# Refining a minibinder against a Streptomyces crystallin-domain protein

The target was a Streptomyces killer toxin-like beta/gamma crystallin domain-containing protein, possibly one domain of it.

Target sequence: MTSMKRTTRTATTTIKAVLLTAAAVAGLALTTTPAQAANCSLGGGVYICEYGVTTQNLPNGTTQQFVVGTDSAVWTRWTSTSGSWSGWQSMGGRAASKIYIHDGRFPDGDPWTFWVLYHGSDGYAHENGRKHDGNWTGWRVVDDF

Starting minibinder, 88 residues: QRLRDMTPEELRERIRERISSYPPERLEFLGETLLFRAAAEQNDEVREVLLEEAPIALDVAEEAYRRDYPEEAEQFRRLLEAWRRRLQ

Backbone model:
């Protein structure tokens, strides 16, 4: 049973933590020699440190995490209701940014749904929606705000 | 209507509506989206709108972070300073 205590500060805290990490790395790169890309480890997986870990809490008390792997793809894992972590699963994609979570874009009152987003190396934002049943829409270019 | 089908005026109005309504983390994403798209945009009038509005979205995001998340605001301000330098 790995860390289960991050759930209470989900998307907002995670986004700010990623911003803080990215800002610190970017600031160091601007004032010193070019920074080397750093890899981080979590739950047996390796991910790009600069892009951090993005976390979403779900209504049944479980938690889902998202990272950008060294292959630039989005990877995810989640807890069971007993708090045990799944393994890392690739969602594909080709991210050149941290991962964002937007909730509230589906009908009001459905806390199971949210969007995962990144800025791609192609210059476009990409989004993937988690539906109520846990299935995903698939990656698509964001074509509205 | 898709964003790519909008006139520059329609696009600016859509962006300003979002700036007035989004919480800071969405404003951050919006501003960065505008910058990434501007770098790839070939239509000069559209690119100009994106580049004019992106700093506004990021400035409003900073103000909202300062108001709502003061403990994180200084680090977000440093990130925005880095983006502003790249735009100059």
């Amino acid at each position: 049973m790995t860390s289960m205590k991050r759930t209470t500060r989900t998307a907002t805290t995670t986004i700010k933590a990623v911003l803080l990490t990215a800002a610190a790395v970017a600031g160091l790169a601007l004032t010193t020699t070019p920074a080397q890309a750093a890899n981080c480890s979590l739950g047996g997986g390796v991910y790009i440190c600069e892009y951090g870990v993005t976390t979403q809490n779900l209504p049944n008390g479980t938690t889902q995490q998202f990272v950008v792997g060294t292959d630039s793809a989005v990877w995810t894992r989640w807890t069971s209701t007993s708090g045990s972590w799944s393994g890392w699963q690739s969602m594909g994609g080709r991210a050149a940014s941290k991962i964002y979570i937007h909730d509230g874009r589906f009908p009001d009152g459905d806390p199971w749904t949210f969007w995962v987003l990144y800025h791609g190396s192609d210059g476009y934002a990409h989004e993937n929606g988690r539906k109520h049943d846990g299935n995903w829409t698939g990656w698509r270019v964001v074509d509205d705000f | 209507q898709r964003l790519r089908d909008m006139t520059p005026e329609e696009l600016r109005e859509r962006i300003r509506e979002r700036i007035s309504s989004y919480p800071p983390e969405r404003l951050e994403f919006l501003g960065e989206t505008l910058l990434f798209r501007a770098a790839a945009e070939q239509n000069d009038e559209v690119r100009e709108v994106l580049l004019e509005e992106a700093p506004i979205a990021l400035d409003v995001a900073e103000e909202a972070y300062r108001r709502d998340y003061p403990e994180e605001a200084e680090q977000f301000r440093r990130l925005l300073e880095a983006w502003r330098r790249r735009l100059q």

The site comprised a strand surface bearing target Tyr100, His102, Leu117 and His119, the neighbouring loops, and a tail ending in Asp143, Asp144 and Phe145. Binder helix 2 laid Phe29 across the strands and Phe36 against His119, while binder Leu3, Ile15, Leu30 and Leu34 gathered around Phe145. All structures here were modelled, so every effect on binding is a prediction rather than a measurement.

## Round 1

Together, p.Arg26Glu, p.Phe29Gln, p.Glu32Leu and p.Phe36Arg were predicted to be strongly deleterious. No reliable pose emerged. Both phenylalanines had covered target His119, so making them polar plausibly sacrificed hydrophobic burial. Binder Arg26 had also hydrogen-bonded to the backbone of target Asp103, leaving several possible causes.

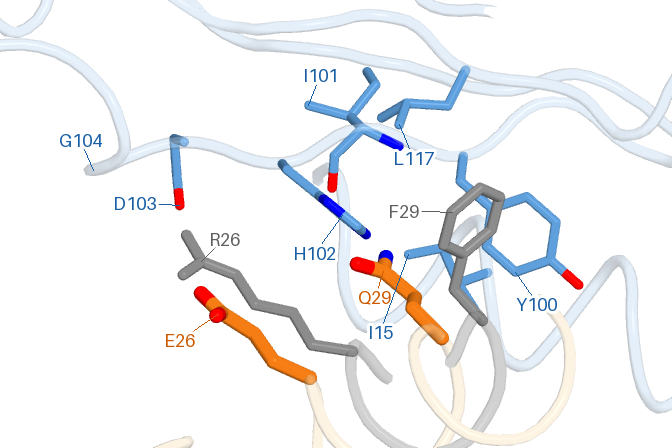
Binder p.Phe29Gln and p.Arg26Glu laid onto the parent pose near target Tyr100, His102 and Asp103, with old side chains gray, new ones orange and target residues blue. In every panel, a dashed line is a polar contact in that particular model; the discussion ignores those that don't recur across predictions.

## Round 2

The replacements p.Leu3Lys, p.Glu28Phe and p.Glu32Ser were predicted to be strongly deleterious. The binder could not be placed with confidence. Its Leu3 had rested on the target's tail, Glu28 had paired with target Lys98, and Glu32 had reached target Tyr100. Disturbing both patches at once may have been too much.

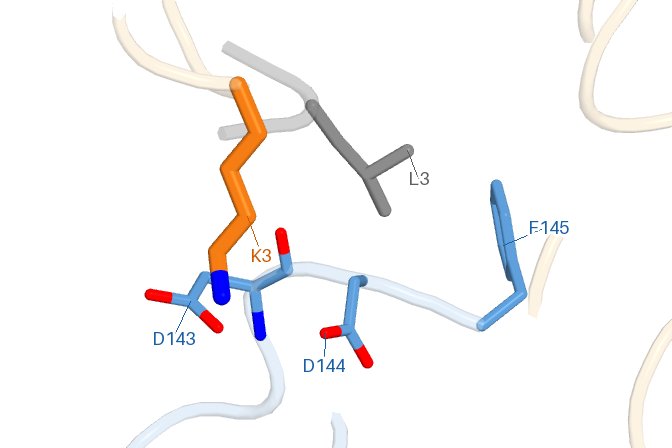
Binder p.Leu3Lys laid onto the parent pose beside target Asp143, Asp144 and Phe145.

## Round 3

Combining p.Arg2Met, p.Arg26Met, p.Leu34Phe and p.Tyr65Arg was predicted to be deleterious. The pose was uncertain. Methionine could not reproduce the side-chain hydrogen bond from binder Arg26 to target Asp103, and a ring at binder position 34 may have fitted less well than leucine against target Phe145.

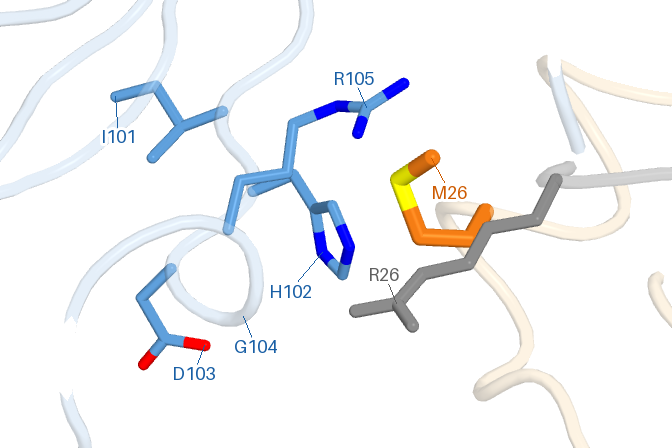
Binder p.Arg26Met near target His102, Asp103 and Arg105.

## Round 4

For p.Ile15Glu, p.Glu28Met, p.Phe36Asn and p.Glu72Lys, the predicted effect was deleterious. The binder adopted a different pose, in which position 15 left target Phe145 and position 28 lost its salt bridge. Binder Asn36 only grazed target His119, where phenylalanine had covered both His119 and Gly123. Lost nonpolar packing probably contributed.

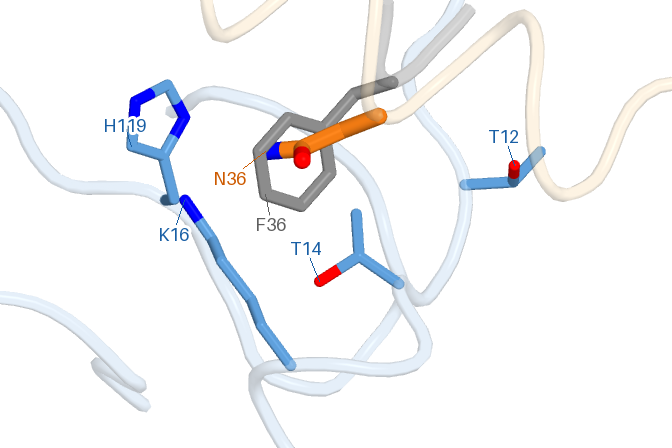
Binder p.Phe36Asn near target Thr14, Lys16 and His119, with the parent laid onto the new pose.

## Round 5

The pair p.Gln1Met and p.Glu32Gln was predicted to be beneficial, and the variant became the parent sequence. Binder Gln32 stayed against target His119 but lacked glutamate's hydrogen bond to Tyr100. As the pose shifted, binder Thr33 gained hydrogen bonds to His119 and Phe36 reached target Gly120, while Arg18 lost its bond to the target Phe145 backbone. Position 1 made no lasting contact either way, so removing a charge beside His119 seemed the likelier cause, though it was not tested alone.

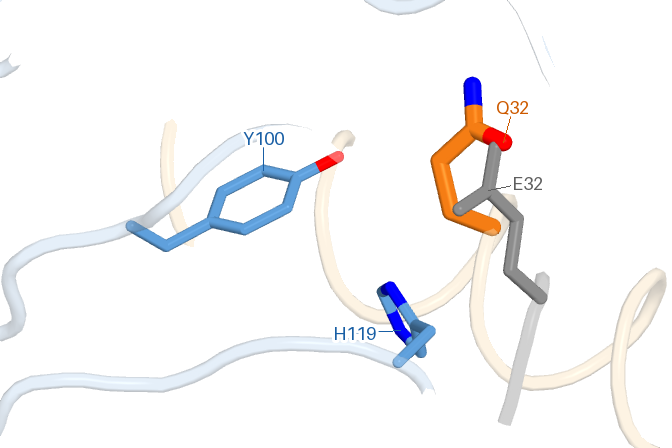
Binder p.Glu32Gln beside target Tyr100 and His119.

## Round 6

Introducing p.Arg18Lys, p.Thr33Ser and p.Arg78Glu was predicted to be beneficial, and all three were carried forward. Binder Lys18 kept arginine's packing on target Phe145 but not its salt bridge to Asp144. Ser33 merely brushed target His119, and position 78 remained off the interface.

The pose shifted, breaking the salt bridges of binder Arg14 and Glu28 too. In exchange, Leu3 formed a main-chain hydrogen bond with target Asp143, and Arg4 settled on target Tyr124 and Val141. These gains may have compensated, since the edited residues' own contacts did not explain the improvement.

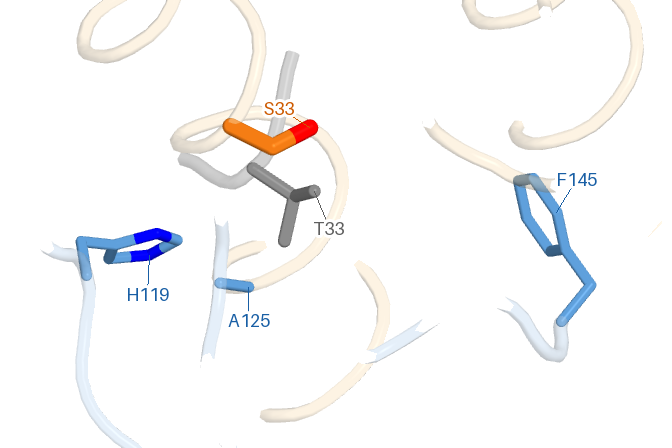
Binder p.Thr33Ser among target His119, Ala125 and Phe145.

## Round 7

A variant carrying p.Phe29Val, p.Phe36Asn, p.Arg37Ser and p.Leu51Tyr was predicted to be strongly deleterious. It had no dependable pose. Binder Arg37 and Leu51 had made only glancing contacts, whereas both phenylalanines had packed broadly. Valine and asparagine were probably too small to cover the same surface.

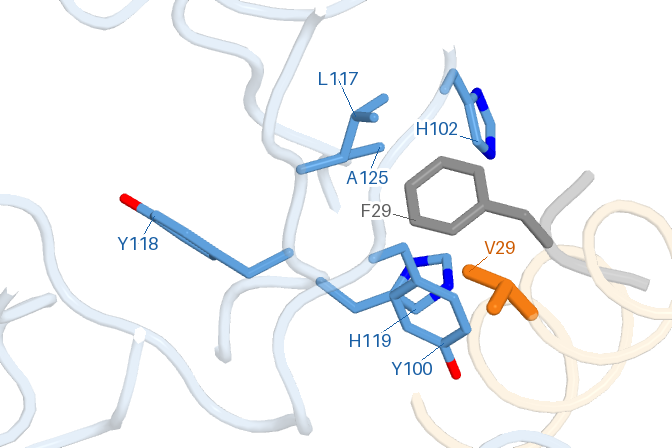
Binder p.Phe29Val laid onto the parent pose against target Tyr100, His102, Leu117 and His119.

## Round 8

The set p.Gly31Val, p.Leu35Ile and p.Ala82Ser was predicted to be strongly deleterious. None of these positions touched the target consistently before or after, yet the binder took a different pose. Direct contacts offered no explanation; altered packing within the binder was one possibility.

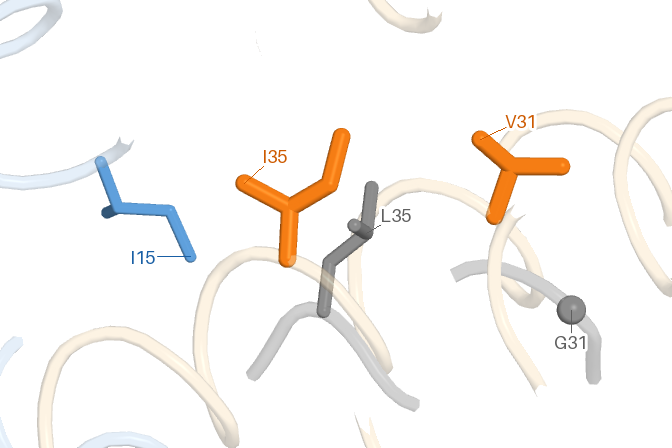
Binder p.Leu35Ile and p.Gly31Val with target Ile15, the parent laid onto the new pose.

## Round 9

Jointly, p.Gly31Val, p.Val60Ala, p.Ala82Ser and p.Trp83Phe were predicted to be beneficial, and all four entered the parent sequence. Binder Trp83 had grazed target Val25, and none of the new residues held a contact. In the shifted pose, binder Arg14 and Lys18 formed salt bridges with target Asp144, and Glu28 rejoined target Lys98. Binder Leu3 and Arg4 gave up their polar links to target Asp143.

Val31 and Ser82 had also appeared in round 8, so neither was harmful in every setting. The smaller side chains at 60 and 83 may have made room for them.

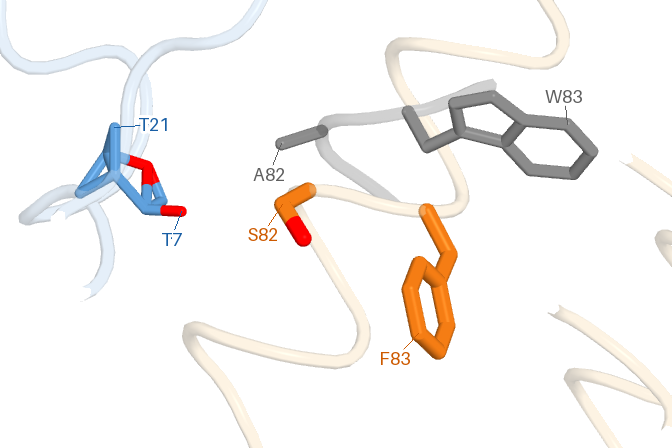
Binder p.Trp83Phe and p.Ala82Ser with target Thr7 and Thr21, the parent laid onto the new pose.

## Round 10

With p.Arg14Leu, p.Leu35Pro and p.Leu87Phe, the prediction was strongly deleterious. Binder position 14 traded its salt bridge to target Asp144 for a faint touch on Phe145. Positions 35 and 87 stayed off the target, but proline lacks a backbone NH and may have distorted helix 2. Consistent with that, nearby Ser33 lost its hydrogen bonds to target His119 as the pose shifted, although new ones formed elsewhere.

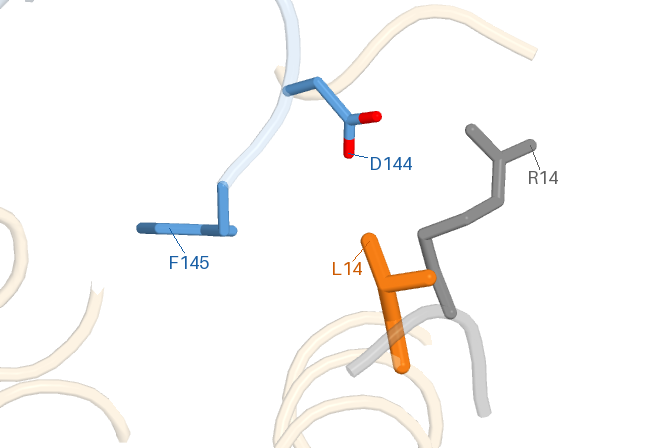
Binder p.Arg14Leu beside target Asp144 and Phe145.

## Round 11

Pairing p.Phe29Thr with p.Gln88Phe was predicted to be deleterious. Binder Thr29 hydrogen-bonded to target His102 and still lay against it and Leu117, but no longer reached Tyr100, His119 or Ala125. Since position 88 had no regular contact in either form, this suggested that a hydrogen bond was a poor substitute for the ring's coverage.

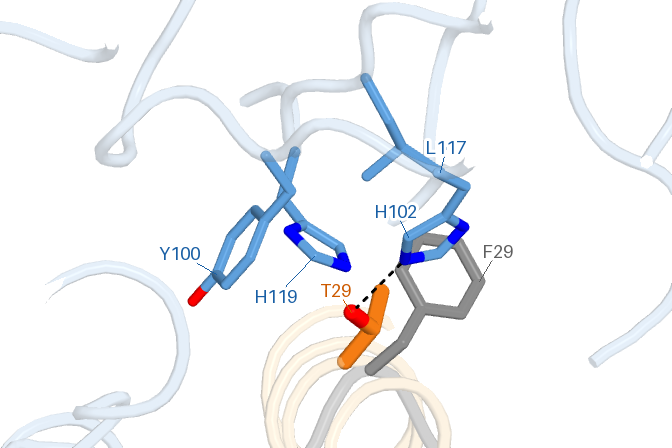
Binder p.Phe29Thr near target Tyr100, His102, Leu117 and His119, with the parent laid onto the new pose.

## Round 12

The combination of p.Lys18Arg, p.Glu28Ala, p.Phe29Met and p.Phe36Arg was predicted to be strongly deleterious. No convincing pose was found. Alanine could not pair with target Lys98, and both aromatic anchors were gone. Methionine kept position 29 hydrophobic but may have lacked the flat shape that suited the strands.

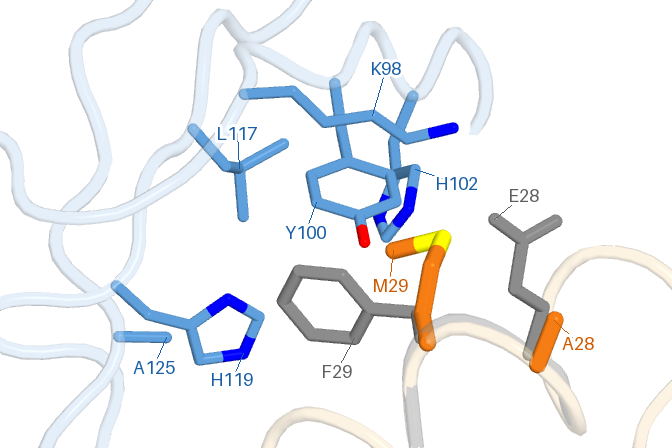
Binder p.Phe29Met and p.Glu28Ala laid onto the parent pose near target Lys98, Tyr100 and His119.

## Round 13

Taken together, p.Leu35Ile, p.Asn43Asp and p.Leu51Phe were predicted to be neutral, and the parent sequence stood. None of these positions engaged the target steadily before or after. Binder Glu28 added packing against target Tyr100 without evident benefit.

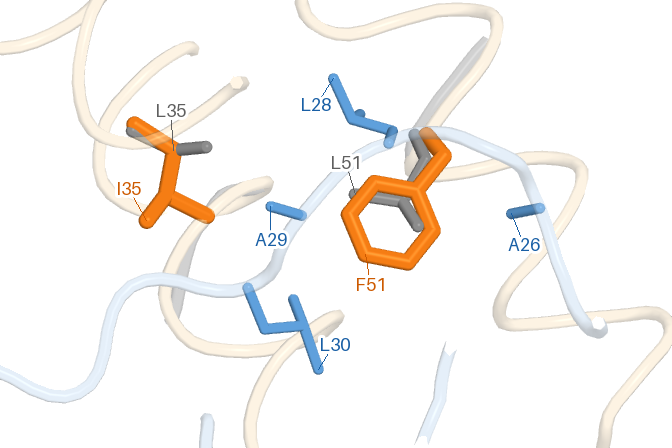
Binder p.Leu51Phe and p.Leu35Ile with target Ala26, Leu28, Ala29 and Leu30, the parent laid onto the new pose.

## Round 14

The replacements p.Phe29Gln, p.Gln32Leu and p.Ser33Tyr were predicted to be strongly deleterious. The pose could not be resolved. All three parent residues had met target His119, with Ser33 hydrogen-bonding to it while touching Phe145. Tyrosine may have been too bulky for that junction, compounding the loss of binder Phe29.

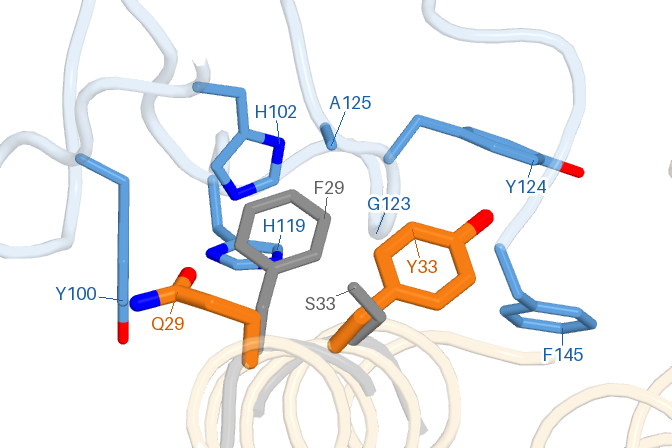
Binder p.Phe29Gln and p.Ser33Tyr laid onto the parent pose near target Tyr100, His119 and Phe145.

## Round 15

For p.Leu34Phe, p.Phe36Arg, p.Leu50Val and p.Arg86Met, a deleterious effect was predicted. In a different pose, binder Arg36 retained target His119 and hydrogen-bonded to the Ala96 backbone, but lost phenylalanine's packing on Ser97, Gly120 and Gly123. Binder Phe34 only skimmed target Phe145, and position 50 lost its light touch there. Looser packing at both patches was a plausible cause.

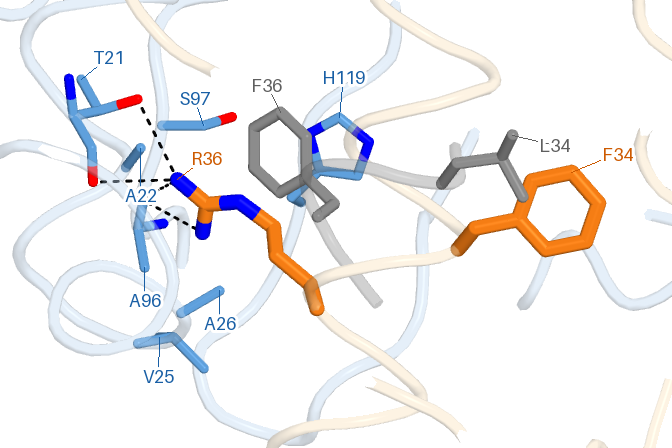
Binder p.Phe36Arg and p.Leu34Phe near target Ala96, Ser97 and His119, with the parent laid onto the new pose.

## Round 16

Adding p.Leu35Ile and p.Glu71Ala was predicted to be neutral, and neither was kept. Both positions remained outside the interface. Binder Glu28 gained contacts with target Tyr100, while Arg4 lost its packing and Arg37 its hydrogen bond on target Tyr124. This variant contained every replacement from round 8, suggesting that their earlier penalty depended on the surrounding sequence.

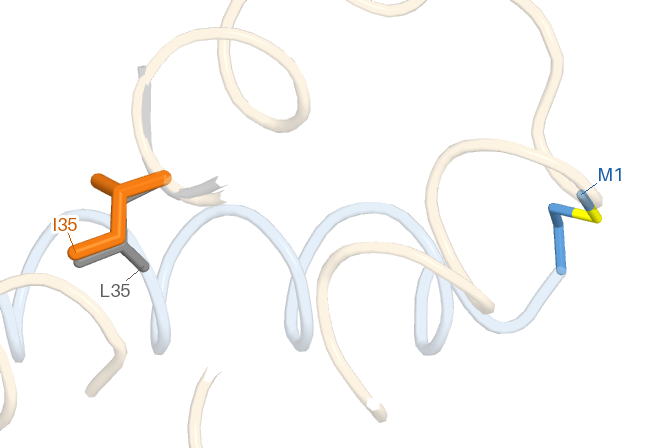
Binder p.Leu35Ile with target Met1.

## What the target favoured

The best design came from round 9. It carried p.Gln1Met, p.Arg18Lys, p.Gly31Val, p.Glu32Gln, p.Thr33Ser, p.Val60Ala, p.Arg78Glu, p.Ala82Ser and p.Trp83Phe, and was predicted to be far better than the start, with a confidently modelled interface.

Final sequence: MRLRDMTPEELRERIREKISSYPPERLEFLVQSLLFRAAAEQNDEVREVLLEEAPIALDAAEEAYRRDYPEEAEQFRELLESFRRRLQ

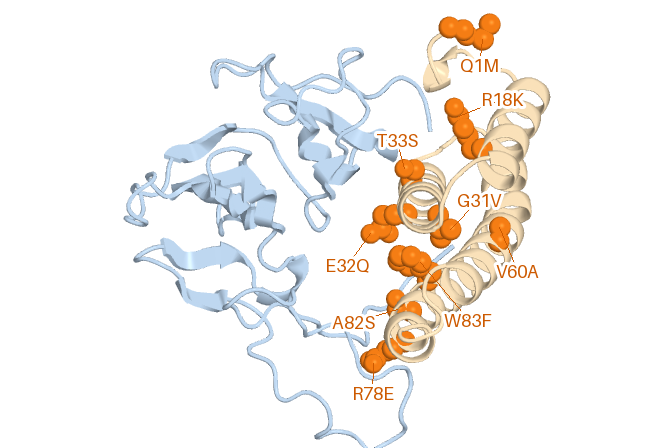
The final complex, with the target pale blue, the binder pale orange and side chains that differ from the start as orange spheres.

The predictions favoured two aromatic anchors on binder helix 2: Phe29 across target Tyr100, His102, Leu117, His119 and Ala125, and Phe36 over His119 and its surroundings. Between them, the best design placed uncharged Gln32 and small, hydrogen-bonding Ser33 against target His119, though neither replacement was tested alone.

At the target's tail, the favoured arrangement enclosed Phe145 with aliphatic binder residues Leu3, Leu11, Ile15, Leu30 and Leu34, while Tyr22 hydrogen-bonded to its backbone. Complementary charges lined the edges, with binder Arg14 and Lys18 facing target Asp144 and binder Glu28 facing target Lys98. Those salt bridges came and went among the improved designs, so they appeared more negotiable than the packing.

The predictions disfavoured every variant that replaced either anchor, as well as combinations that put charge at binder position 3 or 15, a bulky ring at 33 or 34, or proline within helix 2.